# Shaping a minibinder for beta-lactamase HcpC

The target is beta-lactamase HcpC from Moraxellaceae.

Target sequence: MYYNGEGVRQDYTKAVEWYTKAANQGDAGAQYNLGIMYDQGQGVHQDYIKAHEWYTKAANQGYAEAQNNLGVLYAEGKGVRQDYAKAAEWYTKAANQGYAGAQYNLGLMYAEGKGVRQDYKKAVEWYTKAANQDYADAQNNLGLMYVEGEGVRQDYAKAREWYLKAAAQNFAQAQFNLGTLYYNGQGVRQDYHAAKEWLGKACDNGYQGGCDEYRKLNQRGY

Starting binder sequence: MNDYSLDPAKERFEKLSKRAEQVSEELEKSKDKATREDLSFRIQILINSAEFYFEQIISKLKEMLQ

Here is the predicted structure of the unmutated complex.
Amino acid sequence: MYYNGEGVRQDYTKAVEWYTKAANQGDAGAQYNLGIMYDQGQGVHQDYIKAHEWYTKAANQGYAEAQNNLGVLYAEGKGVRQDYAKAAEWYTKAANQGYAGAQYNLGLMYAEGKGVRQDYKKAVEWYTKAANQDYADAQNNLGLMYVEGEGVRQDYAKAREWYLKAAAQNFAQAQFNLGTLYYNGQGVRQDYHAAKEWLGKACDNGYQGGCDEYRKLNQRGY
Amino acid sequence: MNDYSLDPAKERFEKLSKRAEQVSEELEKSKDKATREDLSFRIQILINSAEFYFEQIISKLKEMLQ
Repeated sequence: MYYNGEGVRQDYTKAVEWYTKAANQGDAGAQYNLGIMYDQGQGVHQDYIKAHEWYTKAANQGYAEAQNNLGVLYAEGKGVRQDYAKAAEWYTKAANQGYAGAQYNLGLMYAEGKGVRQDYKKAVEWYTKAANQDYADAQNNLGLMYVEGEGVRQDYAKAREWYLKAAAQNFAQAQFNLGTLYYNGQGVRQDYHAAKEWLGKACDNGYQGGCDEYRKLNQRGY
Repeated sequence: MNDYSLDPAKERFEKLSKRAEQVSEELEKSKDKATREDLSFRIQILINSAEFYFEQIISKLKEMLQ
């Protein structure tokens, strides 16, 4: 169960107590949640070594979210020595269970050649699986792959389709990129009014580049 | 034991910046209008992506000052 706290400090301390009891009894979800609490320092002092220990127990029980977060610890060298190959192995286990975050992370590993041999076609395959589950980061990165023709034939119309899906979820970078597509008329007819609308949304979602480009178009009378 | 944590945002920023430079070199050599428009657009998308990771780097550095 996700922890949500009034009196944040007290609520987290009680959550740690409850998760510790259940985790010691082998509950994989509780082991995962306790791992998060050590990872983030919620109700306990932050401790990546303990996060790794609890994530490992949940991951060995097949808990996909723990497998993914264990992969992140290995990729970043937190509480363990950095090991991209182990990161890719744990991401693969979670990704094969359909966990979109791990599918996205595995796509990144293939795109960058970290822990695996670089392979843009495999990156597209894993990104597409995550993107079909509405994982906005994967939809945005897939849009970029269609812009660049990496792992797929260059196709600005398909890039727009994927950027639109991420932008509809308020992913600010995708909103900005979609605005850029309309501004330049790439894969769509040029449309400064549509560009301004998407740039404004990127601004509203915290991307300053969106604010700047919105103001420039507004000053031009669009 | 060396416990290095590489910053993924920094590495992505560097890769995207290098790619943008490569495409910019192609733009400087190109004379075809359609090709130049294509290259200019790709540079802009690559810069947008690099700026996203640069902002993550700055945000992390600001958190370390807290």

Every structure and outcome here comes from computation, not from measured binding.

## Helix 2 and its partners

Step 1. The binder's Phe52, in helix 2, rests against the target's Gln173. What happens with isoleucine in place of Phe52?

Prediction: The variant ranks lower, so the starting design remains the incumbent, the design on which the next step builds. No reliable bound arrangement emerges. A flat aromatic ring probably covers this surface better than a smaller, branched side chain.

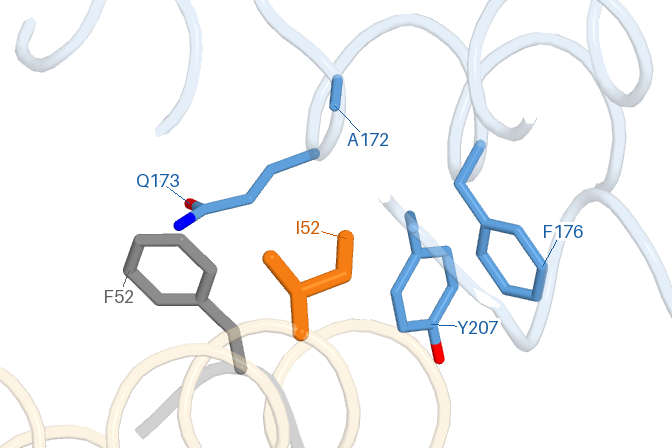
Isoleucine in place of Phe52, with the old side chain gray, the new one orange, and target residues including Gln173, Phe176 and Tyr207 blue. Each close-up shows one of several predicted models, with close polar atoms joined by dashes; some don't hold up in repeat predictions, and the text doesn't count them.

Step 2. The binder's Asp38 lies against and hydrogen-bonds to target Tyr156, while its Tyr53 grazes target Tyr104 and Asn141. How does the design fare with tyrosine in place of Asp38 and histidine in place of Tyr53?

Prediction: It is a far poorer predicted binder, and its placement is uncertain. A bulky ring may not fit where the short aspartate bonds, though this step cannot separate the substitutions.

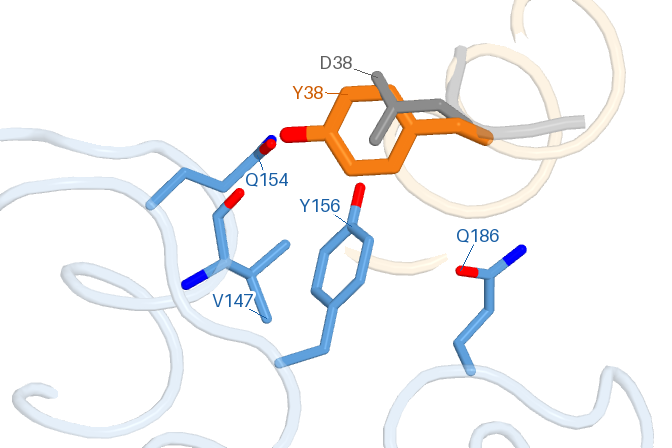
Tyrosine in place of Asp38, overlaid on the earlier pose near target Gln154 and Tyr156.

Step 3. Binder Glu11 forms a salt bridge with target Lys114, and binder Asp38 bonds to target Tyr156. Binder Phe41 nestles among the target's Val147, Tyr156, Thr180, Leu181, Asn184 and Gln186. What follows from lysine in place of Glu11, glutamate in place of Asp38 and arginine in place of Phe41?

Prediction: A much weaker binder is expected, with no dependable model of the complex. Any of the changes could contribute: lysine faces a like charge, glutamate lengthens a short bonding side chain, and arginine brings charge into a partly hydrophobic patch.

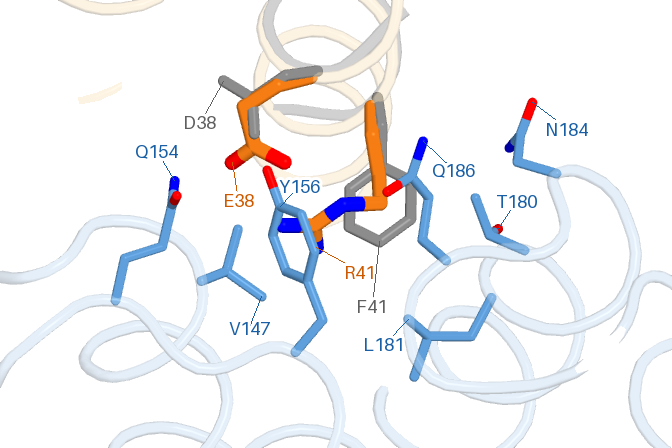
Arginine in place of Phe41 and glutamate in place of Asp38, overlaid on the earlier pose near target Val147, Tyr156 and Leu181.

## Helix 1 and the loop before it

Step 4. Binder Leu6 brushes the target's Gln82 and Tyr84, and binder Arg19 forms a salt bridge with target Glu148. What is the effect of arginine in place of Leu6 and histidine in place of Arg19?

Prediction: The pair ranks far lower, and the starting design stays. The new contacts cannot be read reliably. Histidine, shorter and mostly uncharged, plausibly gives up the salt bridge, but the added arginine may also matter.

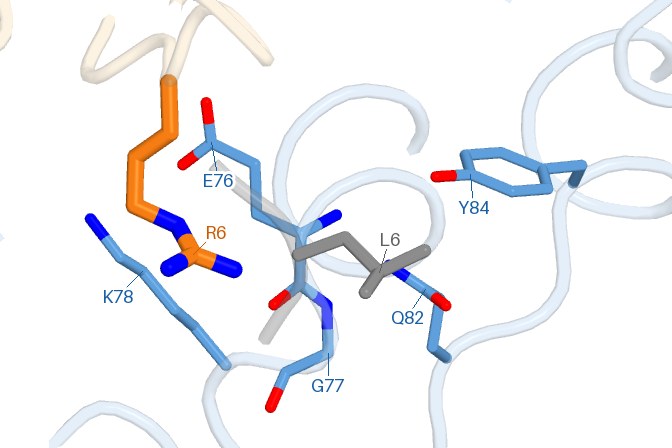
Arginine in place of Leu6, overlaid on the earlier pose near target Glu76, Gln82 and Tyr84.

Step 5. Neither Asp3 nor Asp7 of the binder keeps a lasting contact with the target. What comes of leucine in place of Asp3 and glutamate in place of Asp7?

Prediction: The ranking is essentially unchanged, and neither substitution is kept. The binder shifts, its Ser5 gaining a hydrogen bond to target Glu76 and its Leu3 skimming the same residue, while its Glu7 stays free. The new side chains seem too loosely engaged to matter.

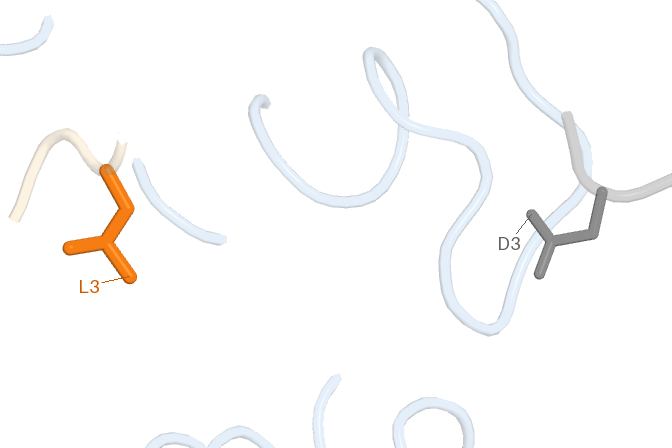
Leucine in place of Asp3, with the old binder overlaid on the new pose and no target residue near enough to draw.

Step 6. Binder Asp7 has no regular partner, and binder Lys15 hydrogen-bonds to the backbone of target Glu112. How do histidine in place of Asp7 and tyrosine in place of Lys15 compare?

Prediction: This design ranks higher and becomes the incumbent. Tyr15 lies against target Glu112 and hydrogen-bonds to target Tyr120 and the Ala111 backbone. His7 lightly meets target Ala75, Glu76 and Tyr84. Elsewhere, binder Glu11 gains a bond to target Tyr84 and binder Arg42 settles against target Glu148, though binder Asp38 stops packing against target Tyr156. Tyrosine's combination of ring and hydroxyl is a plausible cause, but the histidine may share the credit.

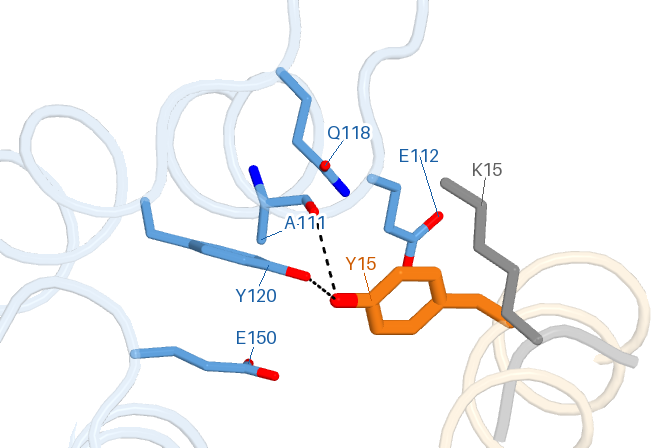
Tyrosine in place of Lys15, beside target Ala111, Glu112 and Tyr120.

Step 7. The binder's Tyr15 now engages target Ala111, Glu112 and Tyr120. What does methionine in place of Tyr15 do?

Prediction: It makes a poorer predicted binder. Methionine still leans on target Glu112, but the hydrogen bonds vanish, as does the salt bridge from binder Arg12 to that glutamate. Packing alone apparently cannot replace tyrosine's hydroxyl.

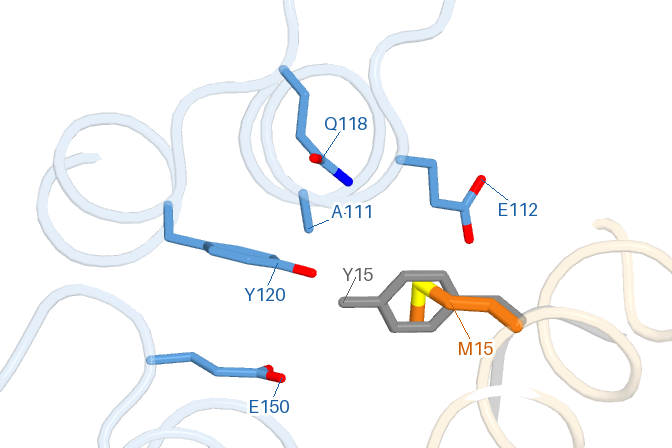
Methionine in place of Tyr15, beside target Ala111, Glu112 and Tyr120.

Step 8. In the incumbent, Ser5 has no consistent contact, while Tyr15 bonds to target Ala111 and Tyr120. What about histidine in place of Ser5 and threonine in place of Tyr15?

Prediction: The variant is expected to be a weaker binder, so tyrosine stays. Thr15 touches and hydrogen-bonds to target Glu112, and His5 grazes target Val72, Asn105 and Tyr135. Binder Arg42 and Glu55 lose their packing against target Glu148 and Tyr207, respectively. Threonine is probably too short to reach tyrosine's bonding partners, although His5 may contribute.

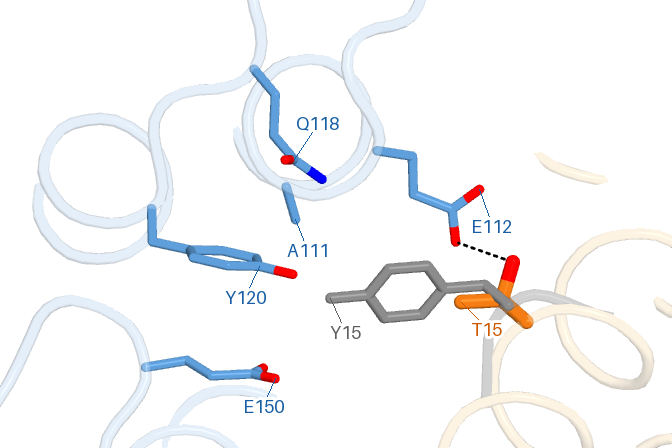
Threonine in place of Tyr15, with target Ala111, Glu112 and Tyr120.

## Polar contacts along both helices

Step 9. The incumbent's Asp38 hydrogen-bonds to the target's Gln154 and Tyr156. Where does asparagine in place of Asp38 rank?

Prediction: It is about level with the incumbent and is not adopted. Asparagine keeps the same bonds, suggesting that size and hydrogen bonding matter more here than negative charge.

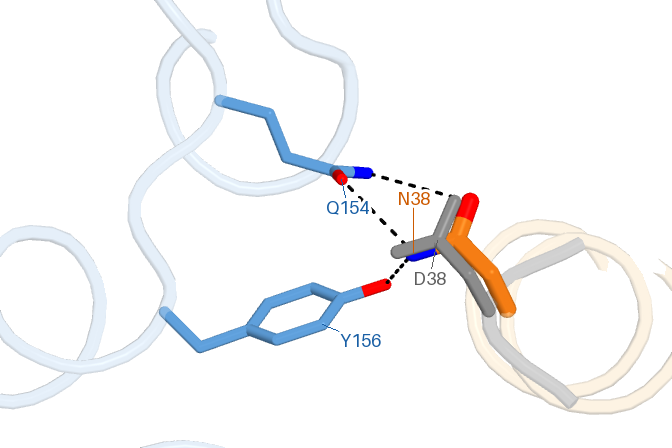
Asparagine in place of Asp38, beside target Gln154 and Tyr156.

Step 10. Binder Asp38 bonds to target Gln154 and Tyr156, and binder Ser49 to target Gln173. What results from methionine in place of Asp38 and valine in place of Ser49?

Prediction: The design ranks far lower and cannot be placed on the target with confidence. Both substitutions exchange a small hydrogen-bonding group for a larger hydrophobic one, so either could be responsible.

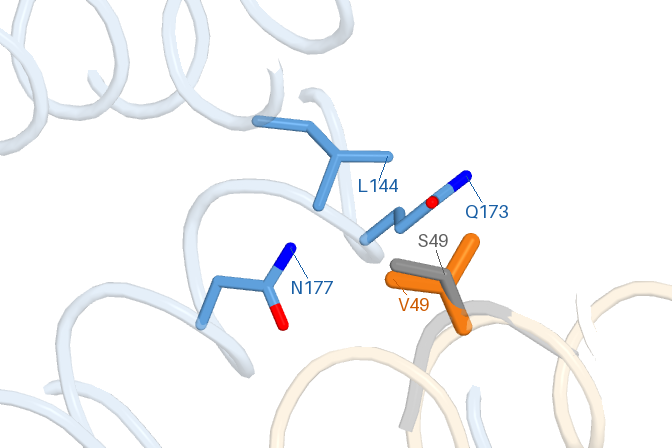
Valine in place of Ser49, overlaid on the earlier pose near target Leu144, Gln173 and Asn177.

Step 11. Binder Ser5 lacks a steady partner, whereas binder Arg12 rests on target Leu108 and forms a salt bridge with target Glu112. How do threonine in place of Ser5 and glutamine in place of Arg12 fare?

Prediction: Expected binding is about the same, and the incumbent stands. Gln12 retains the contact with target Leu108 and bonds to target Tyr104, while Thr5 bonds through its backbone to target Asn68 and Asn105. Binder His7 gains bonds to target Tyr91 and Glu112, and binder Pro8 meets target Ala75. These additions may offset the lost salt bridge.

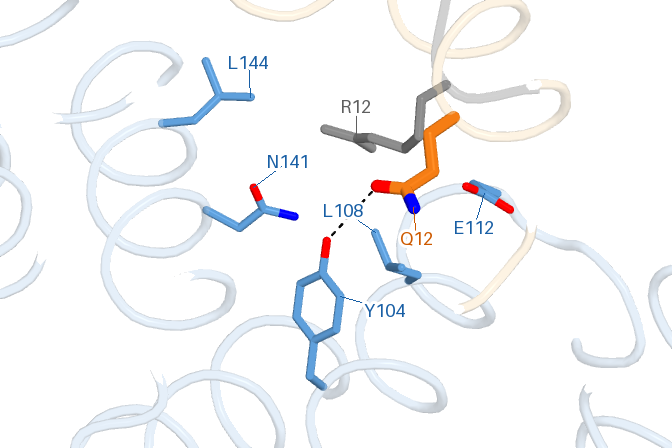
Glutamine in place of Arg12, with target Tyr104, Leu108 and Glu112.

Step 12. Binder Asp38 still bonds to target Gln154 and Tyr156. What happens with tyrosine in place of Asp38 as the only substitution?

Prediction: The result is a far poorer predicted binder, with no trustworthy bound position. The site seems to need a short polar side chain, and this substitution alone could account for the drop in step 2.

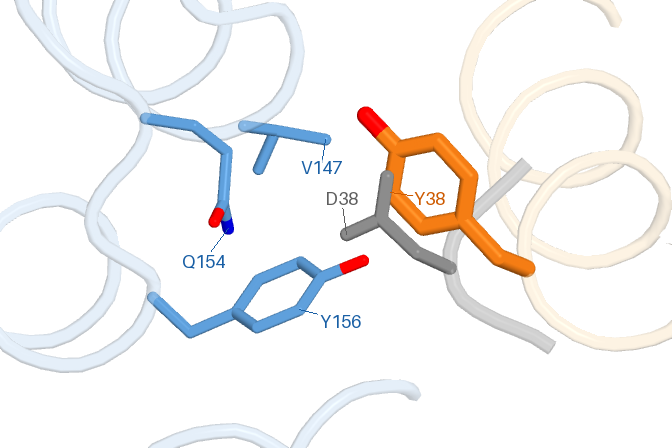
Tyrosine in place of Asp38, with target Val147, Gln154 and Tyr156.

## Around the target's Gln173, Leu144 and Asn177

Step 13. The incumbent's Phe52 lies against target Gln173 and Tyr207, and its Glu55 also leans on that tyrosine. What is the outcome of valine in place of Phe52 and proline in place of Glu55?

Prediction: The variant ranks lower. Val52 reaches only target Gln173, Pro55 holds no lasting contact, and binder Ser49 loses its bond to that glutamine. As in step 1, a smaller side chain probably covers less surface, and proline may also disturb the helix.

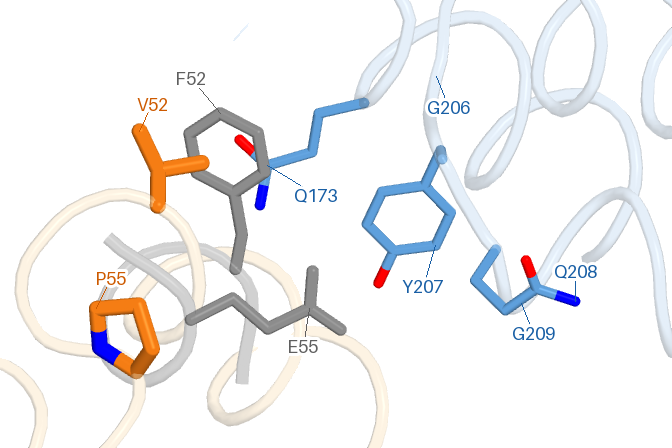
Valine in place of Phe52 and proline in place of Glu55, with target Gln173, Tyr207 and Gln208.

Step 14. Binder Tyr53 makes only glancing contact with target Tyr104 and Gln173. What does tryptophan in place of Tyr53 do?

Prediction: It gives a better predicted binder, which becomes the incumbent. Trp53 merely brushes target Gln173, so its own contacts do not explain the gain. Binder Tyr4 acquires a hydrogen bond to target Asp137, and binder Leu46 now meets target Leu144. The larger ring may act indirectly by adjusting how the binder sits.

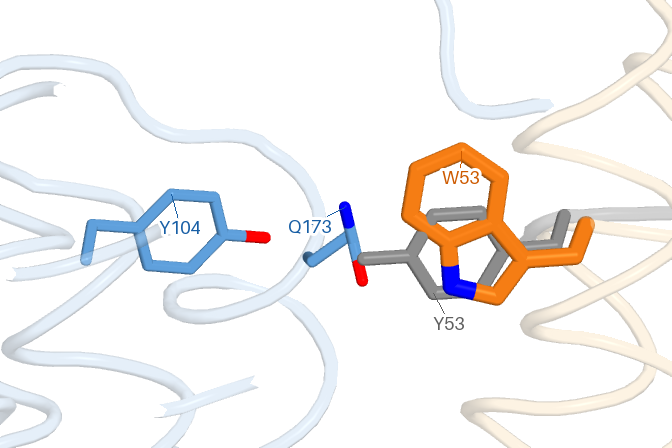
Tryptophan in place of Tyr53, near target Tyr104 and Gln173.

Step 15. The binder's Leu16, in helix 1, just reaches target Leu144. How does alanine in place of Leu16 compare?

Prediction: A weaker binder is expected, and leucine stays. Ala16 has no steady partner, although binder Glu55 gains a bond to the backbone of target Gly209. So faint a lost contact hardly explains the result; leucine may also support the packing between the binder's helices.

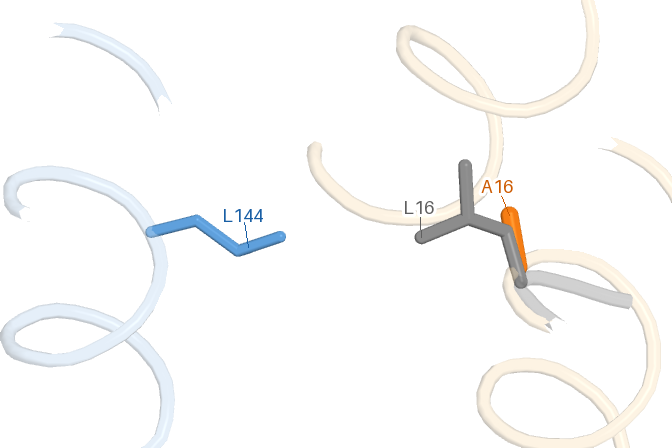
Alanine in place of Leu16, with target Leu144.

Step 16. Binder Lys10 has no regular contact, binder Asp38 bonds to target Gln154 and Tyr156, and binder Ile45 sits against target Val147, Asn177 and Thr180. What follows from leucine in place of Lys10, asparagine in place of Asp38 and methionine in place of Ile45?

Prediction: The design ranks higher, and all three substitutions are carried forward. Met45 keeps isoleucine's partners and also reaches target Tyr163, Asn38 preserves aspartate's bonds, and Leu10 stays unengaged. Binder Arg42 gains a salt bridge with target Glu150, and binder Glu55 bonds to the backbone of target Gln208. The backbone bond to target Tyr207 passes from binder Asn48 to Phe52. Since asparagine alone changes little in step 9, methionine's longer reach is a plausible explanation, but no variant isolates it.

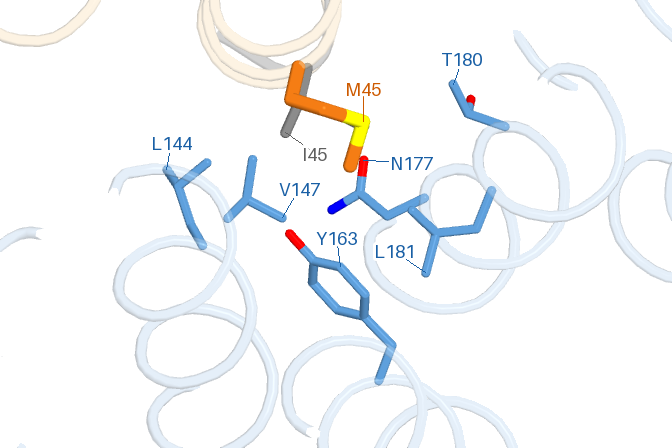
Methionine in place of Ile45, among target Val147, Tyr163, Asn177 and Thr180.

Step 17. The incumbent's Asn38 bonds to target Gln154 and Tyr156, while its Ser49 now only skims target Leu144, Gln173 and Asn177. What comes of glutamine in place of Asn38 and leucine in place of Ser49?

Prediction: This variant is expected to be a much weaker binder, and the incumbent holds. No convincing complex emerges. Glutamine may overshoot its bonding partners, leucine may crowd a tight space, or both.

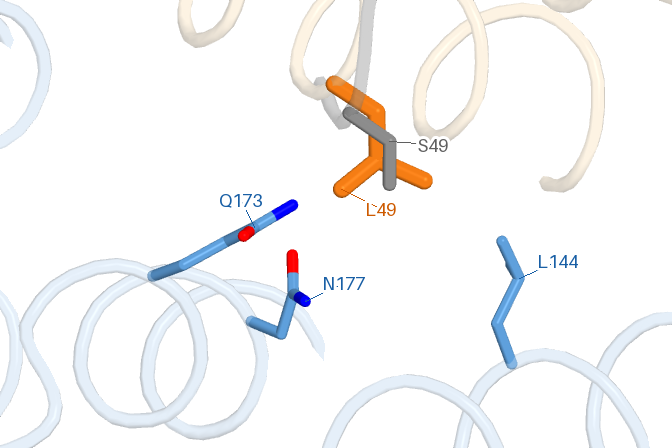
Leucine in place of Ser49, overlaid on the earlier pose near target Leu144, Gln173 and Asn177.

## The whole interface

The best design comes from step 16 and ranks far higher than the start, with a confidently modelled interface. It carries the new residues His7, Leu10, Tyr15, Asn38, Met45 and Trp53.

Final binder sequence: MNDYSLHPALERFEYLSKRAEQVSEELEKSKDKATRENLSFRIQMLINSAEFWFEQIISKLKEMLQ

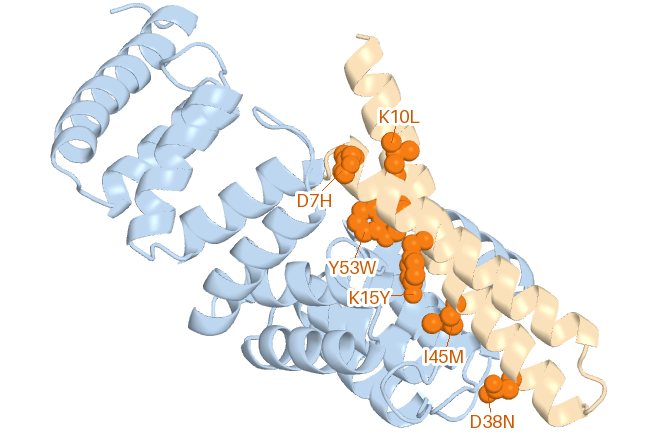
The final complex, with the target pale blue, the binder pale orange, and side chains that differ from the start as orange spheres.

On the binder's helix 2, the predictions favor a short polar residue at position 38, aspartate or asparagine, to bond with target Gln154 and Tyr156. Hydrophobic side chains follow along the same face: Phe41 against target Tyr156 and Leu181, Met45 reaching toward target Tyr163, and an aromatic Phe52 over target Gln173 and Tyr207. Tryptophan is preferred to tyrosine at binder position 53, despite little direct contact.

On helix 1, they favor Tyr15, which both packs and hydrogen-bonds around target Ala111, Glu112 and Tyr120, with leucine rather than alanine beside it at position 16. The best design also keeps Arg19 opposite the target's acidic Glu148 and Glu150, whereas the salt bridge from binder Arg12 appears replaceable.

The clearest things to avoid in the binder are tyrosine at position 38, a small branched residue at 52, and the loss of Tyr15 or Leu16. The predictions also disfavor other long side chains at 38, larger hydrophobic residues at 49, arginine at 41 and histidine at 19, though each of these appears only alongside other substitutions.